# An antibody Fv against an MmcQ/YjbR family DNA-binding protein

The target, an MmcQ/YjbR family protein from Bacteroidota: MAGLTIIEAETCFSKNDLVINHSTILSLFLNLYQMDIETFRDYCLSLPGTTEGMKWDHLCFMIEEKIFVILAIDDGNRFSTKCSPEEFDELTARDGIKQAYHLAKRQWVQIENLDVLNDIELKKRVATSRALVLSKLPKKIQAKYV

The starting Fv: VH: QVQLQESGPGLVKPSETLSLTCTVSGFSSSTYSDHWVRQAPGKGLEWLGVIYDDGRTYYNTPFTSRLTISVDTSKNQFSLKLSSVTAADTAVYYCARLDEGGSMHWGQGTLVTVSS VL: EIVLTQSPDFQSVTPKEKVTITCRASQSIIFMLHWYQQKPDQSPKLLIKHASELESGIPSRFSGSGSGTDFTLTINSLEAEDAATYYCQQRFSSRKTFGQGTKLEIK

The predicted pose of the binder on its target:
Amino acid sequence: MAGLTIIEAETCFSKNDLVINHSTILSLFLNLYQMDIETFRDYCLSLPGTTEGMKWDHLCFMIEEKIFVILAIDDGNRFSTKCSPEEFDELTARDGIKQAYHLAKRQWVQIENLDVLNDIELKKRVATSRALVLSKLPKKIQAKYV
Amino acid sequence: QVQLQESGPGLVKPSETLSLTCTVSGFSSSTYSDHWVRQAPGKGLEWLGVIYDDGRTYYNTPFTSRLTISVDTSKNQFSLKLSSVTAADTAVYYCARLDEGGSMHWGQGTLVTVSS
Amino acid sequence: EIVLTQSPDFQSVTPKEKVTITCRASQSIIFMLHWYQQKPDQSPKLLIKHASELESGIPSRFSGSGSGTDFTLTINSLEAEDAATYYCQQRFSSRKTFGQGTKLEIK
């Protein structure tokens, strides 16, 4: 309750209206918060075992020396993440998402910039990419992160 | 063993278009970006623009209306066109390629003088 | 536009001295700052990439440090051949920029 500094005063409510309006306000709030480069970087580094480095002036985030995110700061903040083949068609059907250039077909997507996805969905893409990269490593290595 | 060589006219008349080509040899990676940089006599380095291997371009703000960078991948070449030149465009022009490792490979530079 | 301001503009130095050159960015560029050396009538030569990574073939007396907005190029025990103009470059944004340059001369 006290952790939400919400605008309760402006809505006249039933219980359902309050829940819907509260959820709607929170959803709008999250959607209005644009992910910036520093916040994106901090999130990637917050994932256990993540290291960062540079490749071709792209900021890369790695787990066990394997890249799971490529951020092309110098190319409009375009970034690439691994996806499952099952997700690929759904992802690339969306505006601003396509097959990642020079990366494995149907396994990597590039997202045009940090504004294409809302904050929640963007974090999900990053975490999913890391999980997919980890899943291809020896089980002994994977166990380090369970 | 990566080599870049600028070519084009060394003298250009005011109001005309400066046109240069960079030929790249000894480069085997498919991932790179191609840059143009110039240096007026006695002055510092000035970045003009970049073209990526997928065709995207970014130009330095003062040049957005006058500058075109293009590629011909079949010839391993990329080009610069700068329209409506004045004496202020007199400079040594460098082409450069940024490789996958973050290293920049430079041509030897070519002086272009803008004079009537 | 990201402005890079180098200091000093000029420095007269004695061989074997330690030399430092600074580069300050107008906003954070994380570690996407590169250092070049240019001798008269030559193309620029990359010394340091990504703030602190020594380029292959560059003598170990050169080093770079810093992150965010403040960066330093250090020459430990200057050699006469190090007389040159030094530039920093950011490749953080899609529009790259160079610092104004620092000229080093030998006394």
């Amino acid at each position: 309750m006290a952790g939400l500094t919400i605008i309760e005063a402006e809505t006249c409510f039933s219980k359902n209206d309050l829940v819907i309006n509260h959820s709607t306000i929170l959803s709008l709030f999250l959607n209005l918060y644009q992910m910036d480069i520093e916040t994106f970087r901090d999130y990637c580094l917050s994932l256990p075992g993540t290291t960062e480095g540079m490749k071709w002036d792209h900021l890369c985030f790695m787990i066990e020396e394997k890249i799971f995110v490529i951020l092309a700061i110098d190319d409009g903040n375009r970034f690439s993440t691994k996806c499952s083949p099952e997700e690929f068609d759904e992802l690339t059907a969306r505006d601003g998402i396509k097959q990642a250039y020079h990366l494995a077909k149907r396994q990597w997507v590039q997202i045009e910039n940090l504004d294409v996805l809302n904050d929640i969905e963007l974090k999900k893409r990053v975490a999913t990419s890391r999980a997919l990269v980890l899943s291809k490593l020896p089980k002994k290595i994977q166990a380090k992160y369970v | 063993q990566v080599q870049l060589q600028e070519s084009g006219p060394g003298l250009v008349k005011p109001s005309e278009t400066l046109s240069l080509t960079c030929t790249v040899s000894g480069f085997s990676s498919s991932t790179y970006s191609d840059h143009w940089v110039r240096q007026a006599p006695g002055k510092g380095l000035e970045w003009l623009g970049v073209i990526y291997d997928d065709g995207r371009t970014y130009y330095n703000t003062p040049f957005t209306s006058r500058l075109t960078i293009s590629v011909d991948t079949s010839k391993n070449q990329f080009s610069l066109k700068l329209s409506s030149v004045t004496a202020a465009d007199t400079a040594v022009y460098y082409c450069a390629r940024l490789d996958e490792g973050g290293s920049m490979h430079w041509g030897q530079g070519t002086l272009v003088t803008v004079s009537s | 536009e990201i402005v890079l301001t180098q200091s000093p503009d000029f420095q007269s130095v004695t061989p074997k001295e330690k030399v430092t050159i600074t580069c300050r960015a107008s906003q954070s560029i994380i570690f996407m700052l590169h250092w070049y050396q240019q001798k008269p009538d030559q193309s620029p030569k990359l010394l340091i990439k990504h703030a602190s990574e020594l380029e292959s073939g560059i003598p170990s007396r050169f080093s770079g440090s810093g992150s965010g907005t403040d960066f330093t190029l250090t020459i430990n025990s200057l050699e006469a051949e190090d007389a040159a103009t030094y530039y920093c470059q950011q490749r953080f944004s899609s529009r790259k920029t160079f610092g104004q340059g620092t000229k080093l001369e030998i006394k």

Numbering is sequential along each chain rather than by an antibody scheme. Binder residues are marked heavy or light, and all others belong to the target.

The site combined a hydrophobic patch (Ile37, Met54, Leu59 and Ile73) with loops bearing acidic and aromatic side chains. At the start, the light chain covered the patch and paired light Arg91 with Asp57. Heavy CDR2 met Asp74, Asp75 and Tyr101, while heavy CDR1 and CDR3 shared Trp56.

All structures and binding changes here were computed from predicted interfaces, not measured. Each trial edited the best design so far, called the reference, and was compared with it.

## The hydrophobic patch and its surroundings

In trial 1, with heavy D53N + heavy E100G + light M32D in place, the Fv was predicted to bind far worse. In the reference, heavy Asp53 and heavy Glu100 made backbone hydrogen bonds to Tyr101 and Trp56 respectively, and light Met32 lay against Met54, Asp57 and Ile73. The variant could not be placed reliably, but a carboxylate among hydrophobic residues and beside Asp57 was a plausible liability.

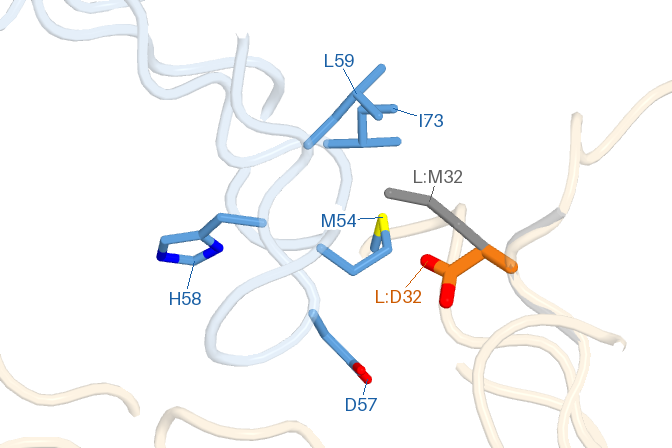
Light M32D is laid onto the earlier design's pose near Met54, Asp57 and Ile73, with the old side chain gray, the new one orange and target residues blue. The close-ups each come from a single predicted structure, whose polar contacts are dashed; a bond that most other predictions lack is treated as absent in the text.

Trial 2 introduced heavy Y52I + heavy D53I + light I30Y, and modelled binding deteriorated sharply. Heavy Tyr52 had hydrogen-bonded to the Asp74 backbone, heavy Asp53 had met Tyr101, and light Ile30 had rested on Arg41. Isoleucine lacks tyrosine's hydroxyl, though without a trustworthy pose the cause stayed uncertain.

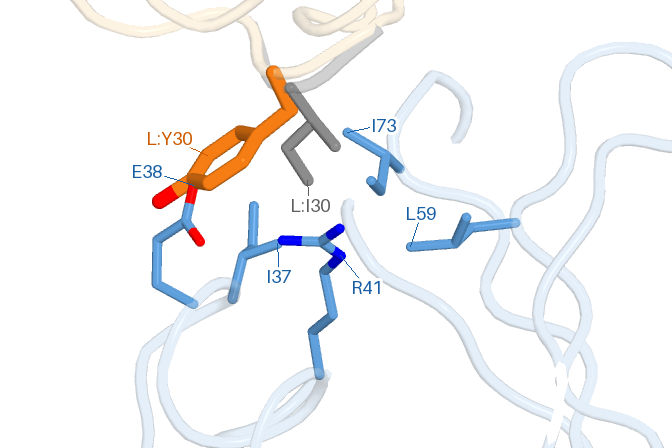
Light I30Y is overlaid on the earlier pose beside Ile37, Glu38 and Arg41.

For trial 3, heavy Y32R + heavy G102L + light S28G, the prediction was impaired binding. Heavy Tyr32 had lacked a steady partner, heavy Gly102 had grazed Trp56 and Asp57, and light Ser28 had hydrogen-bonded to Glu38. The new geometry was unresolved, so crowding by the leucine was only a guess. The starting design remained the reference.

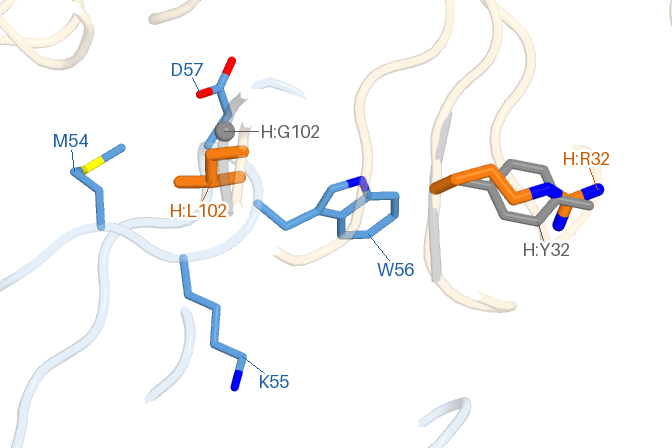
Heavy G102L and heavy Y32R are superimposed on the earlier pose with Lys55, Trp56 and Asp57.

## Around Lys55, Trp56 and Asp57

In trial 4, the heavy D54S + heavy G101D + light S94G variant, the computed interaction was greatly strengthened, and all three edits were carried forward. Where glycine had only brushed Trp56, heavy Asp101 formed a salt bridge with Lys55. The smaller heavy Ser54 and light Gly94 eased away from Tyr101 and Asp74 respectively. Light Phe92 gained a main-chain hydrogen bond with Asp74, while light Ser28 lost its bond to Glu38. The new ion pair and a more accommodating light CDR3 may both have contributed.

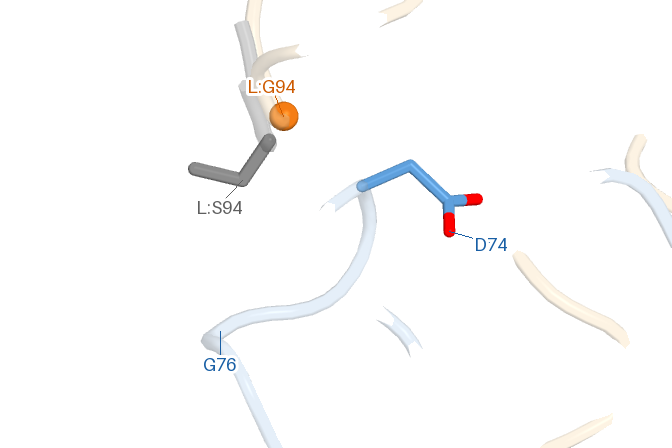
Light S94G is shown beside Asp74 and Gly76.

With light F31V + light M32V + light H50F, trial 5 was expected to bind far worse. All three original residues had touched Met54, with light Phe31 also reaching Glu52 and Leu59, light Met32 reaching Ile73, and light His50 hydrogen-bonding to Asp57. No dependable pose emerged. Valines were probably too short to cover the patch, and a phenylalanine ring could not supply that hydrogen bond.

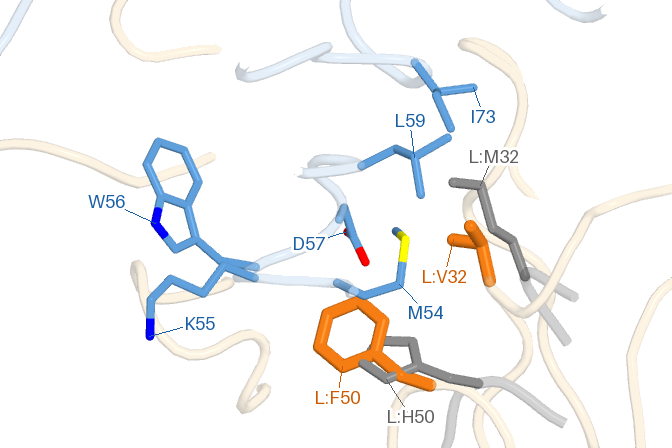
Light H50F and light M32V appear with Met54, Asp57, Leu59 and Ile73.

Trial 6 made heavy T31Y + heavy E100D + light K96W, and predicted binding fell below the reference. Heavy Tyr31 extended threonine's Trp56 contact to His58 and His102, hydrogen-bonding to His58. Heavy Asp100, a methylene shorter than glutamate, kept the backbone bond to Trp56 but lost the salt bridge to Lys55, which heavy Asp101 also released. Light Trp96 gave up a faint contact with Asp74. The lost ion pairs seemed the likeliest cost.

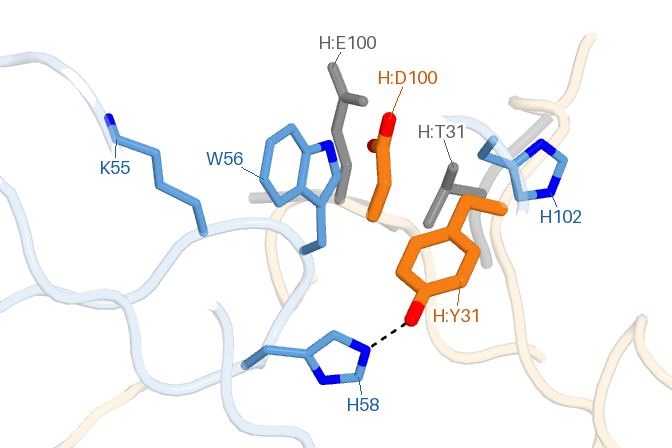
Heavy E100D and heavy T31Y are drawn with Lys55, Trp56, His58 and His102.

The model's verdict on trial 7, heavy G102I + light R91N + light F92W, was severely impaired binding. Heavy Gly102 had skimmed Asp57, light Arg91 had formed a salt bridge with it, and light Phe92 had nestled against Ile37 and Ile73. The variant's placement was uncertain, but removing a countercharge while adding bulk at two sites could have disrupted the fit.

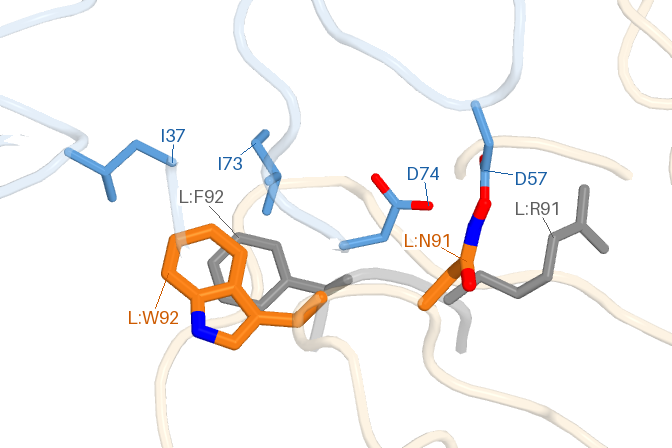
Light F92W and light R91N are shown with Ile37, Asp57, Ile73 and Asp74.

## The Asp74 loop and the Met54 strand

In trial 8, heavy S30I + heavy Y52K + light F31W, the modelled interaction was strengthened, giving a new reference. Heavy Lys52 exchanged tyrosine's hydrogen bonds to Asp74 for a salt bridge while staying against Asp75, and light Lys96 also paired with Asp74. Positive charge plausibly suited this acidic loop. Light Trp31 kept phenylalanine's partners, adding Gly53 and a hydrogen bond to Glu52. Heavy Ile30, like the serine, scarcely reached His102, and heavy Asp53 lost its bond to Tyr101.

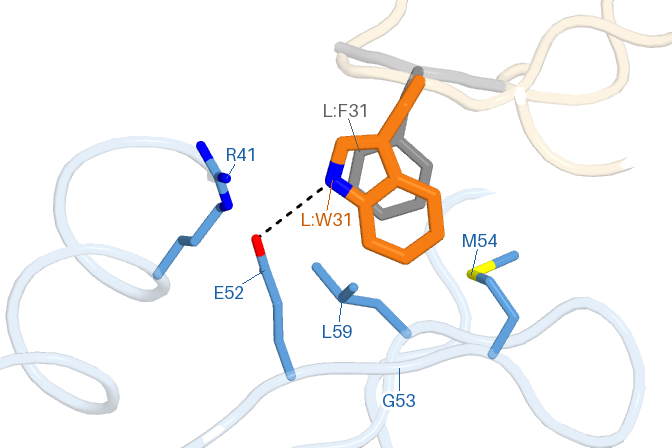
Light F31W is seen against Glu52, Gly53, Met54 and Leu59.

With light S28D + light F92L + light S93R in place, trial 9 was predicted to bind much worse. Light Leu92 lost both phenylalanine's packing against Ile73 and its main-chain bond to Asp74. Light Arg93, like the serine, made only glancing contacts, and light Asp28 lost a marginal one with Glu38. The aromatic ring may have helped seat light CDR3, although no variant tested it alone.

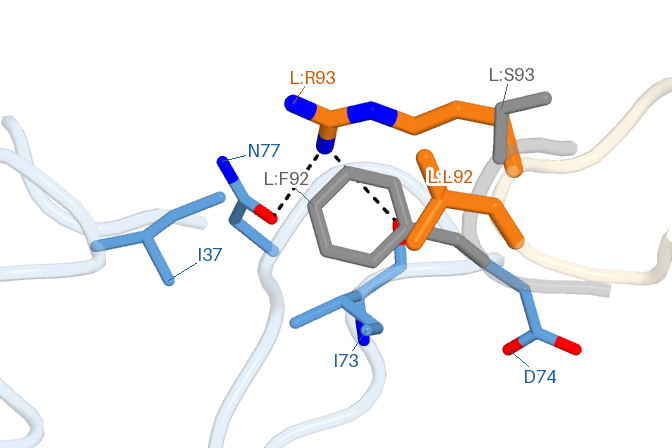
Light F92L and light S93R appear beside Ile37, Ile73, Asp74 and Asn77.

Trial 10 carried heavy D101A + light S28T + light S93H, and computed binding deteriorated. Both light-chain positions stayed at the fringe, near Glu38 and Asp74 respectively. Heavy Ala101 lost aspartate's salt bridge to Lys55, and heavy Glu100 no longer lay along that lysine, which suggested that the damage arose there.

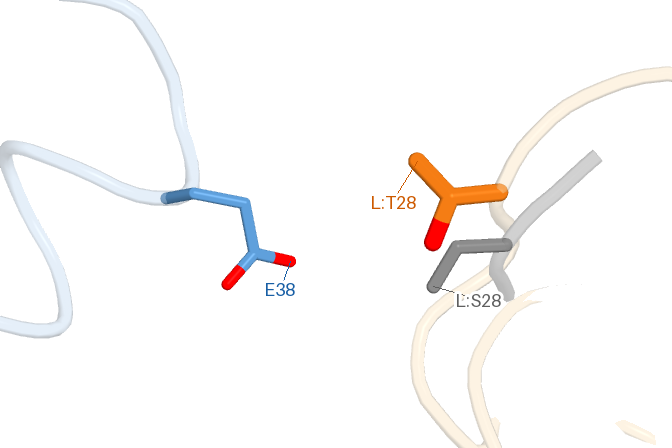
Light S28T is shown near Glu38.

For trial 11, heavy T31F + heavy K52Y + light M32A, the model returned greatly impaired binding. Heavy Phe31 kept threonine's partners, Trp56 and His102, and heavy Tyr52 traded the Asp74 salt bridge back for hydrogen bonds. Light Ala32 lost methionine's hold on Met54, Leu59 and Ile73. A gap over the hydrophobic patch probably compounded the loss of charge.

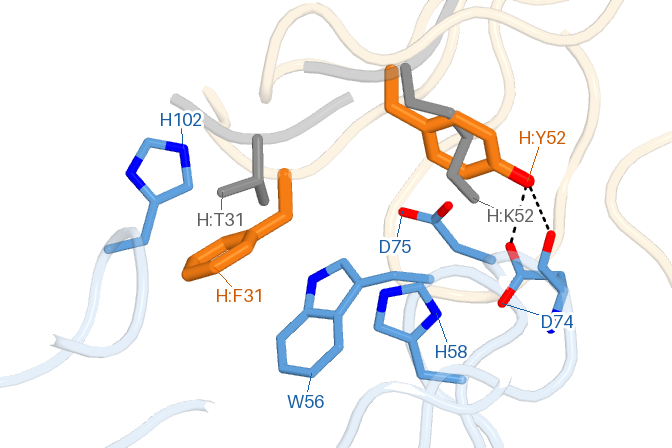
Heavy K52Y and heavy T31F are drawn with Trp56, Asp74, Asp75 and His102.

## The aromatic residues and the acidic loops

In trial 12, the heavy T31Y + light W31F variant, the predicted interaction was strengthened, and it became the reference. Heavy Tyr31 retained Trp56 and His102 and added a hydrogen bond to the His102 backbone, while heavy Ile30 settled against that histidine. Light Phe31 gave up Gly53 and the hydrogen bond to Glu52 but still covered Met54 and Leu59, and light His50 regained its bond to Asp57. Heavy T31Y had also appeared in trial 6, and light F31W in trial 8, a reminder that a group's outcome need not describe each edit within it.

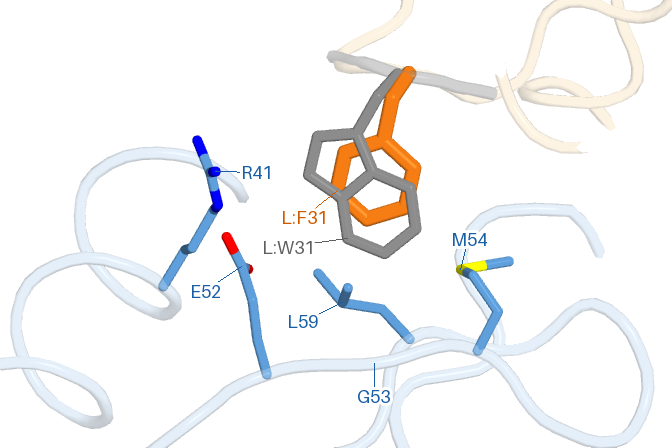
Light W31F is shown with Glu52, Gly53, Met54 and Leu59.

With heavy K52E + light M32F + light H50V, trial 13 was expected to bind far worse. Heavy Glu52 left Asp74 for Arg78, and heavy Arg56 lost its salt bridge to Asp75, consistent with repulsion unsettling this region. Light Phe32 kept Met54 but exchanged Ile73 for His58 and Leu59. Light Val50 still touched Met54 but could not hydrogen-bond to Asp57.

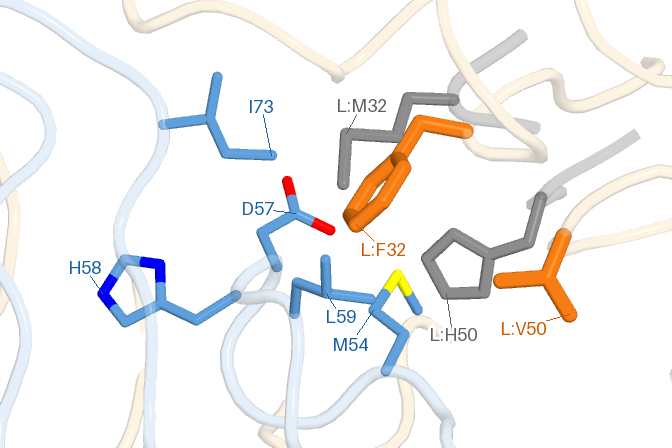
Light M32F and light H50V appear among Met54, Asp57, His58, Leu59 and Ile73.

Trial 14 introduced heavy Y31I + heavy S54W + heavy E100W, and modelled binding declined. Heavy Ile31 kept tyrosine's neighbours without its bond to His102, and heavy Trp54 lay against Tyr101 as serine had. Heavy Trp100 preserved the backbone bond to Trp56, but both salt bridges to Lys55 disappeared. Hydrophobic bulk apparently did not repay those polar losses, even with a new bond from heavy Asp53 to His102.

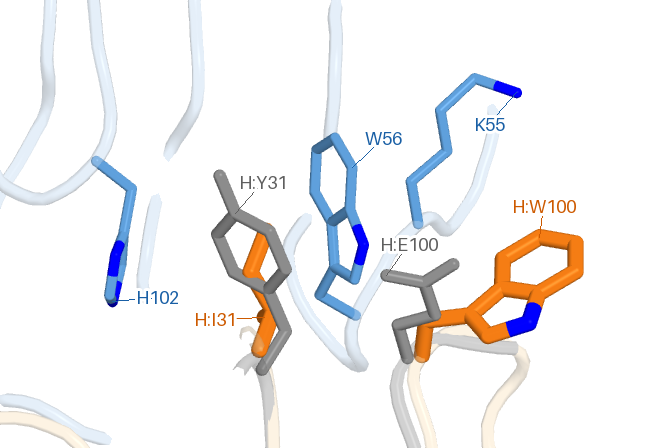
Heavy E100W and heavy Y31I are drawn beside Lys55, Trp56 and His102.

The prediction for trial 15, heavy I30Q + heavy Y31K + heavy D53A, was impaired binding. Heavy Gln30 loosened from His102, heavy Lys31 kept only Trp56, and heavy Ala53 lost the backbone bond to Tyr101. The light His50 bond to Asp57 also went. A looser grip on the Tyr101 and His102 loop was a reasonable explanation.

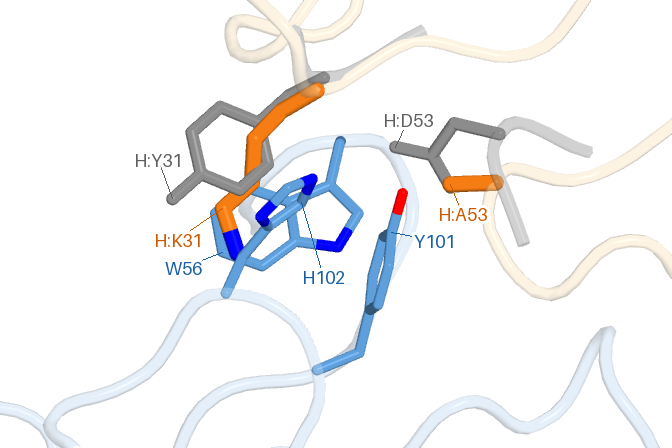
Heavy Y31K and heavy D53A are shown with Trp56, Tyr101 and His102.

In trial 16, heavy K52F + heavy L98K + heavy M104Y, the computed interaction was weakened. Heavy Phe52 touched Asp74 and Asp75 without lysine's charge, and heavy position 104 remained out of steady contact. Heavy Lys98 added a salt bridge to leucine's contact with Asp57, and light Arg91 gained one with Asp74. However, heavy Glu100 abandoned Lys55 and shifted its backbone bond from Trp56 to Asp57. The new ion pairs seemingly did not make up for the old.

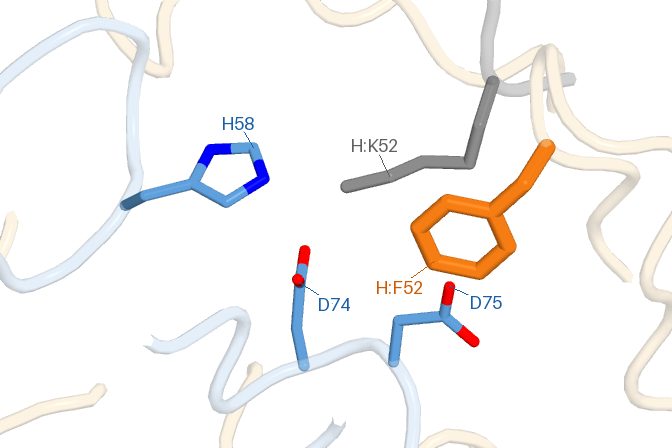
Heavy K52F appears with His58, Asp74 and Asp75.

With heavy K52Y + light F31S, trial 17 was predicted to bind worse. Heavy Tyr52 hydrogen-bonded to Asp74, but that aspartate lost both its lysine partners, and the salt bridge from heavy Glu100 to Lys55 broke. Light Ser31 no longer reached Glu52, Met54 or Leu59 as phenylalanine had. Poorer charge pairing, lost packing or both could have accounted for the decline.

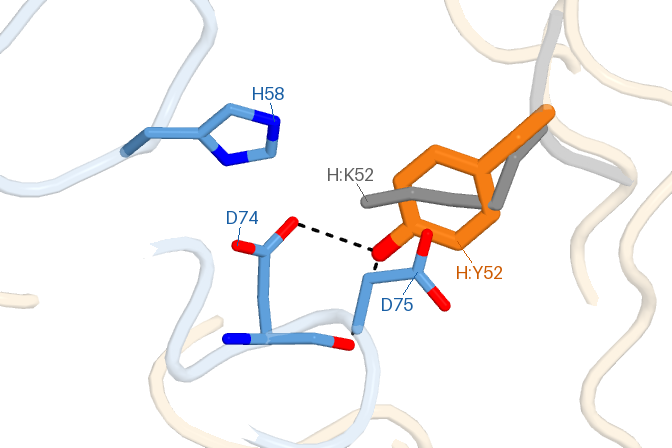
Heavy K52Y is shown near His58, Asp74 and Asp75.

## The interface as a whole

The best design was that of trial 12, predicted to bind far better than the start. It carried heavy S30I + heavy T31Y + heavy Y52K + heavy D54S + heavy G101D + light S94G.

Its sequence: VH: QVQLQESGPGLVKPSETLSLTCTVSGFSSIYYSDHWVRQAPGKGLEWLGVIKDSGRTYYNTPFTSRLTISVDTSKNQFSLKLSSVTAADTAVYYCARLDEDGSMHWGQGTLVTVSS VL: EIVLTQSPDFQSVTPKEKVTITCRASQSIIFMLHWYQQKPDQSPKLLIKHASELESGIPSRFSGSGSGTDFTLTINSLEAEDAATYYCQQRFSGRKTFGQGTKLEIK

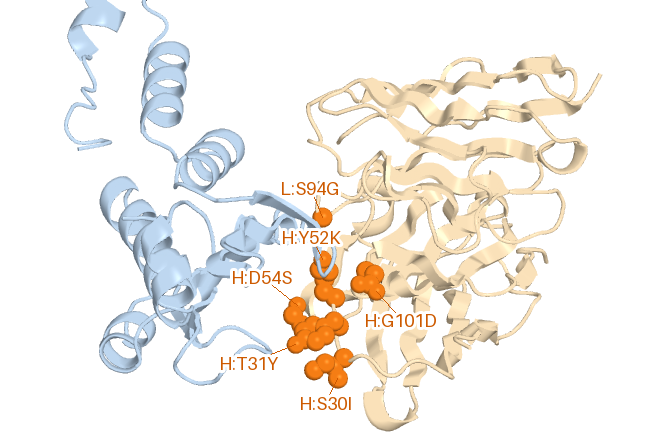
The whole final complex is shown with the target pale blue, the binder pale orange and side chains that differ from the start as orange spheres.

Because edits always came in groups, the preferences at single positions are inferences. The predictions favored matching charge locally: heavy Lys52 and light Lys96 at Asp74, heavy Arg56 at Asp75, light Arg91 at Asp57, and the acidic heavy Glu100 and heavy Asp101 at Lys55. Over the hydrophobic patch they favored an aromatic ring at light 31, methionine at light 32 and phenylalanine at light 92. Rings that could both pack and hydrogen-bond suited the mixed surfaces, with light His50 at Met54 and Asp57, and heavy Tyr31 at Trp56 and His102.

The predictions went against variants that put small or charged residues over the patch, removed or reversed the charge at heavy 52, shortened or neutralized the acids facing Lys55, or loosened contact with Tyr101 and His102.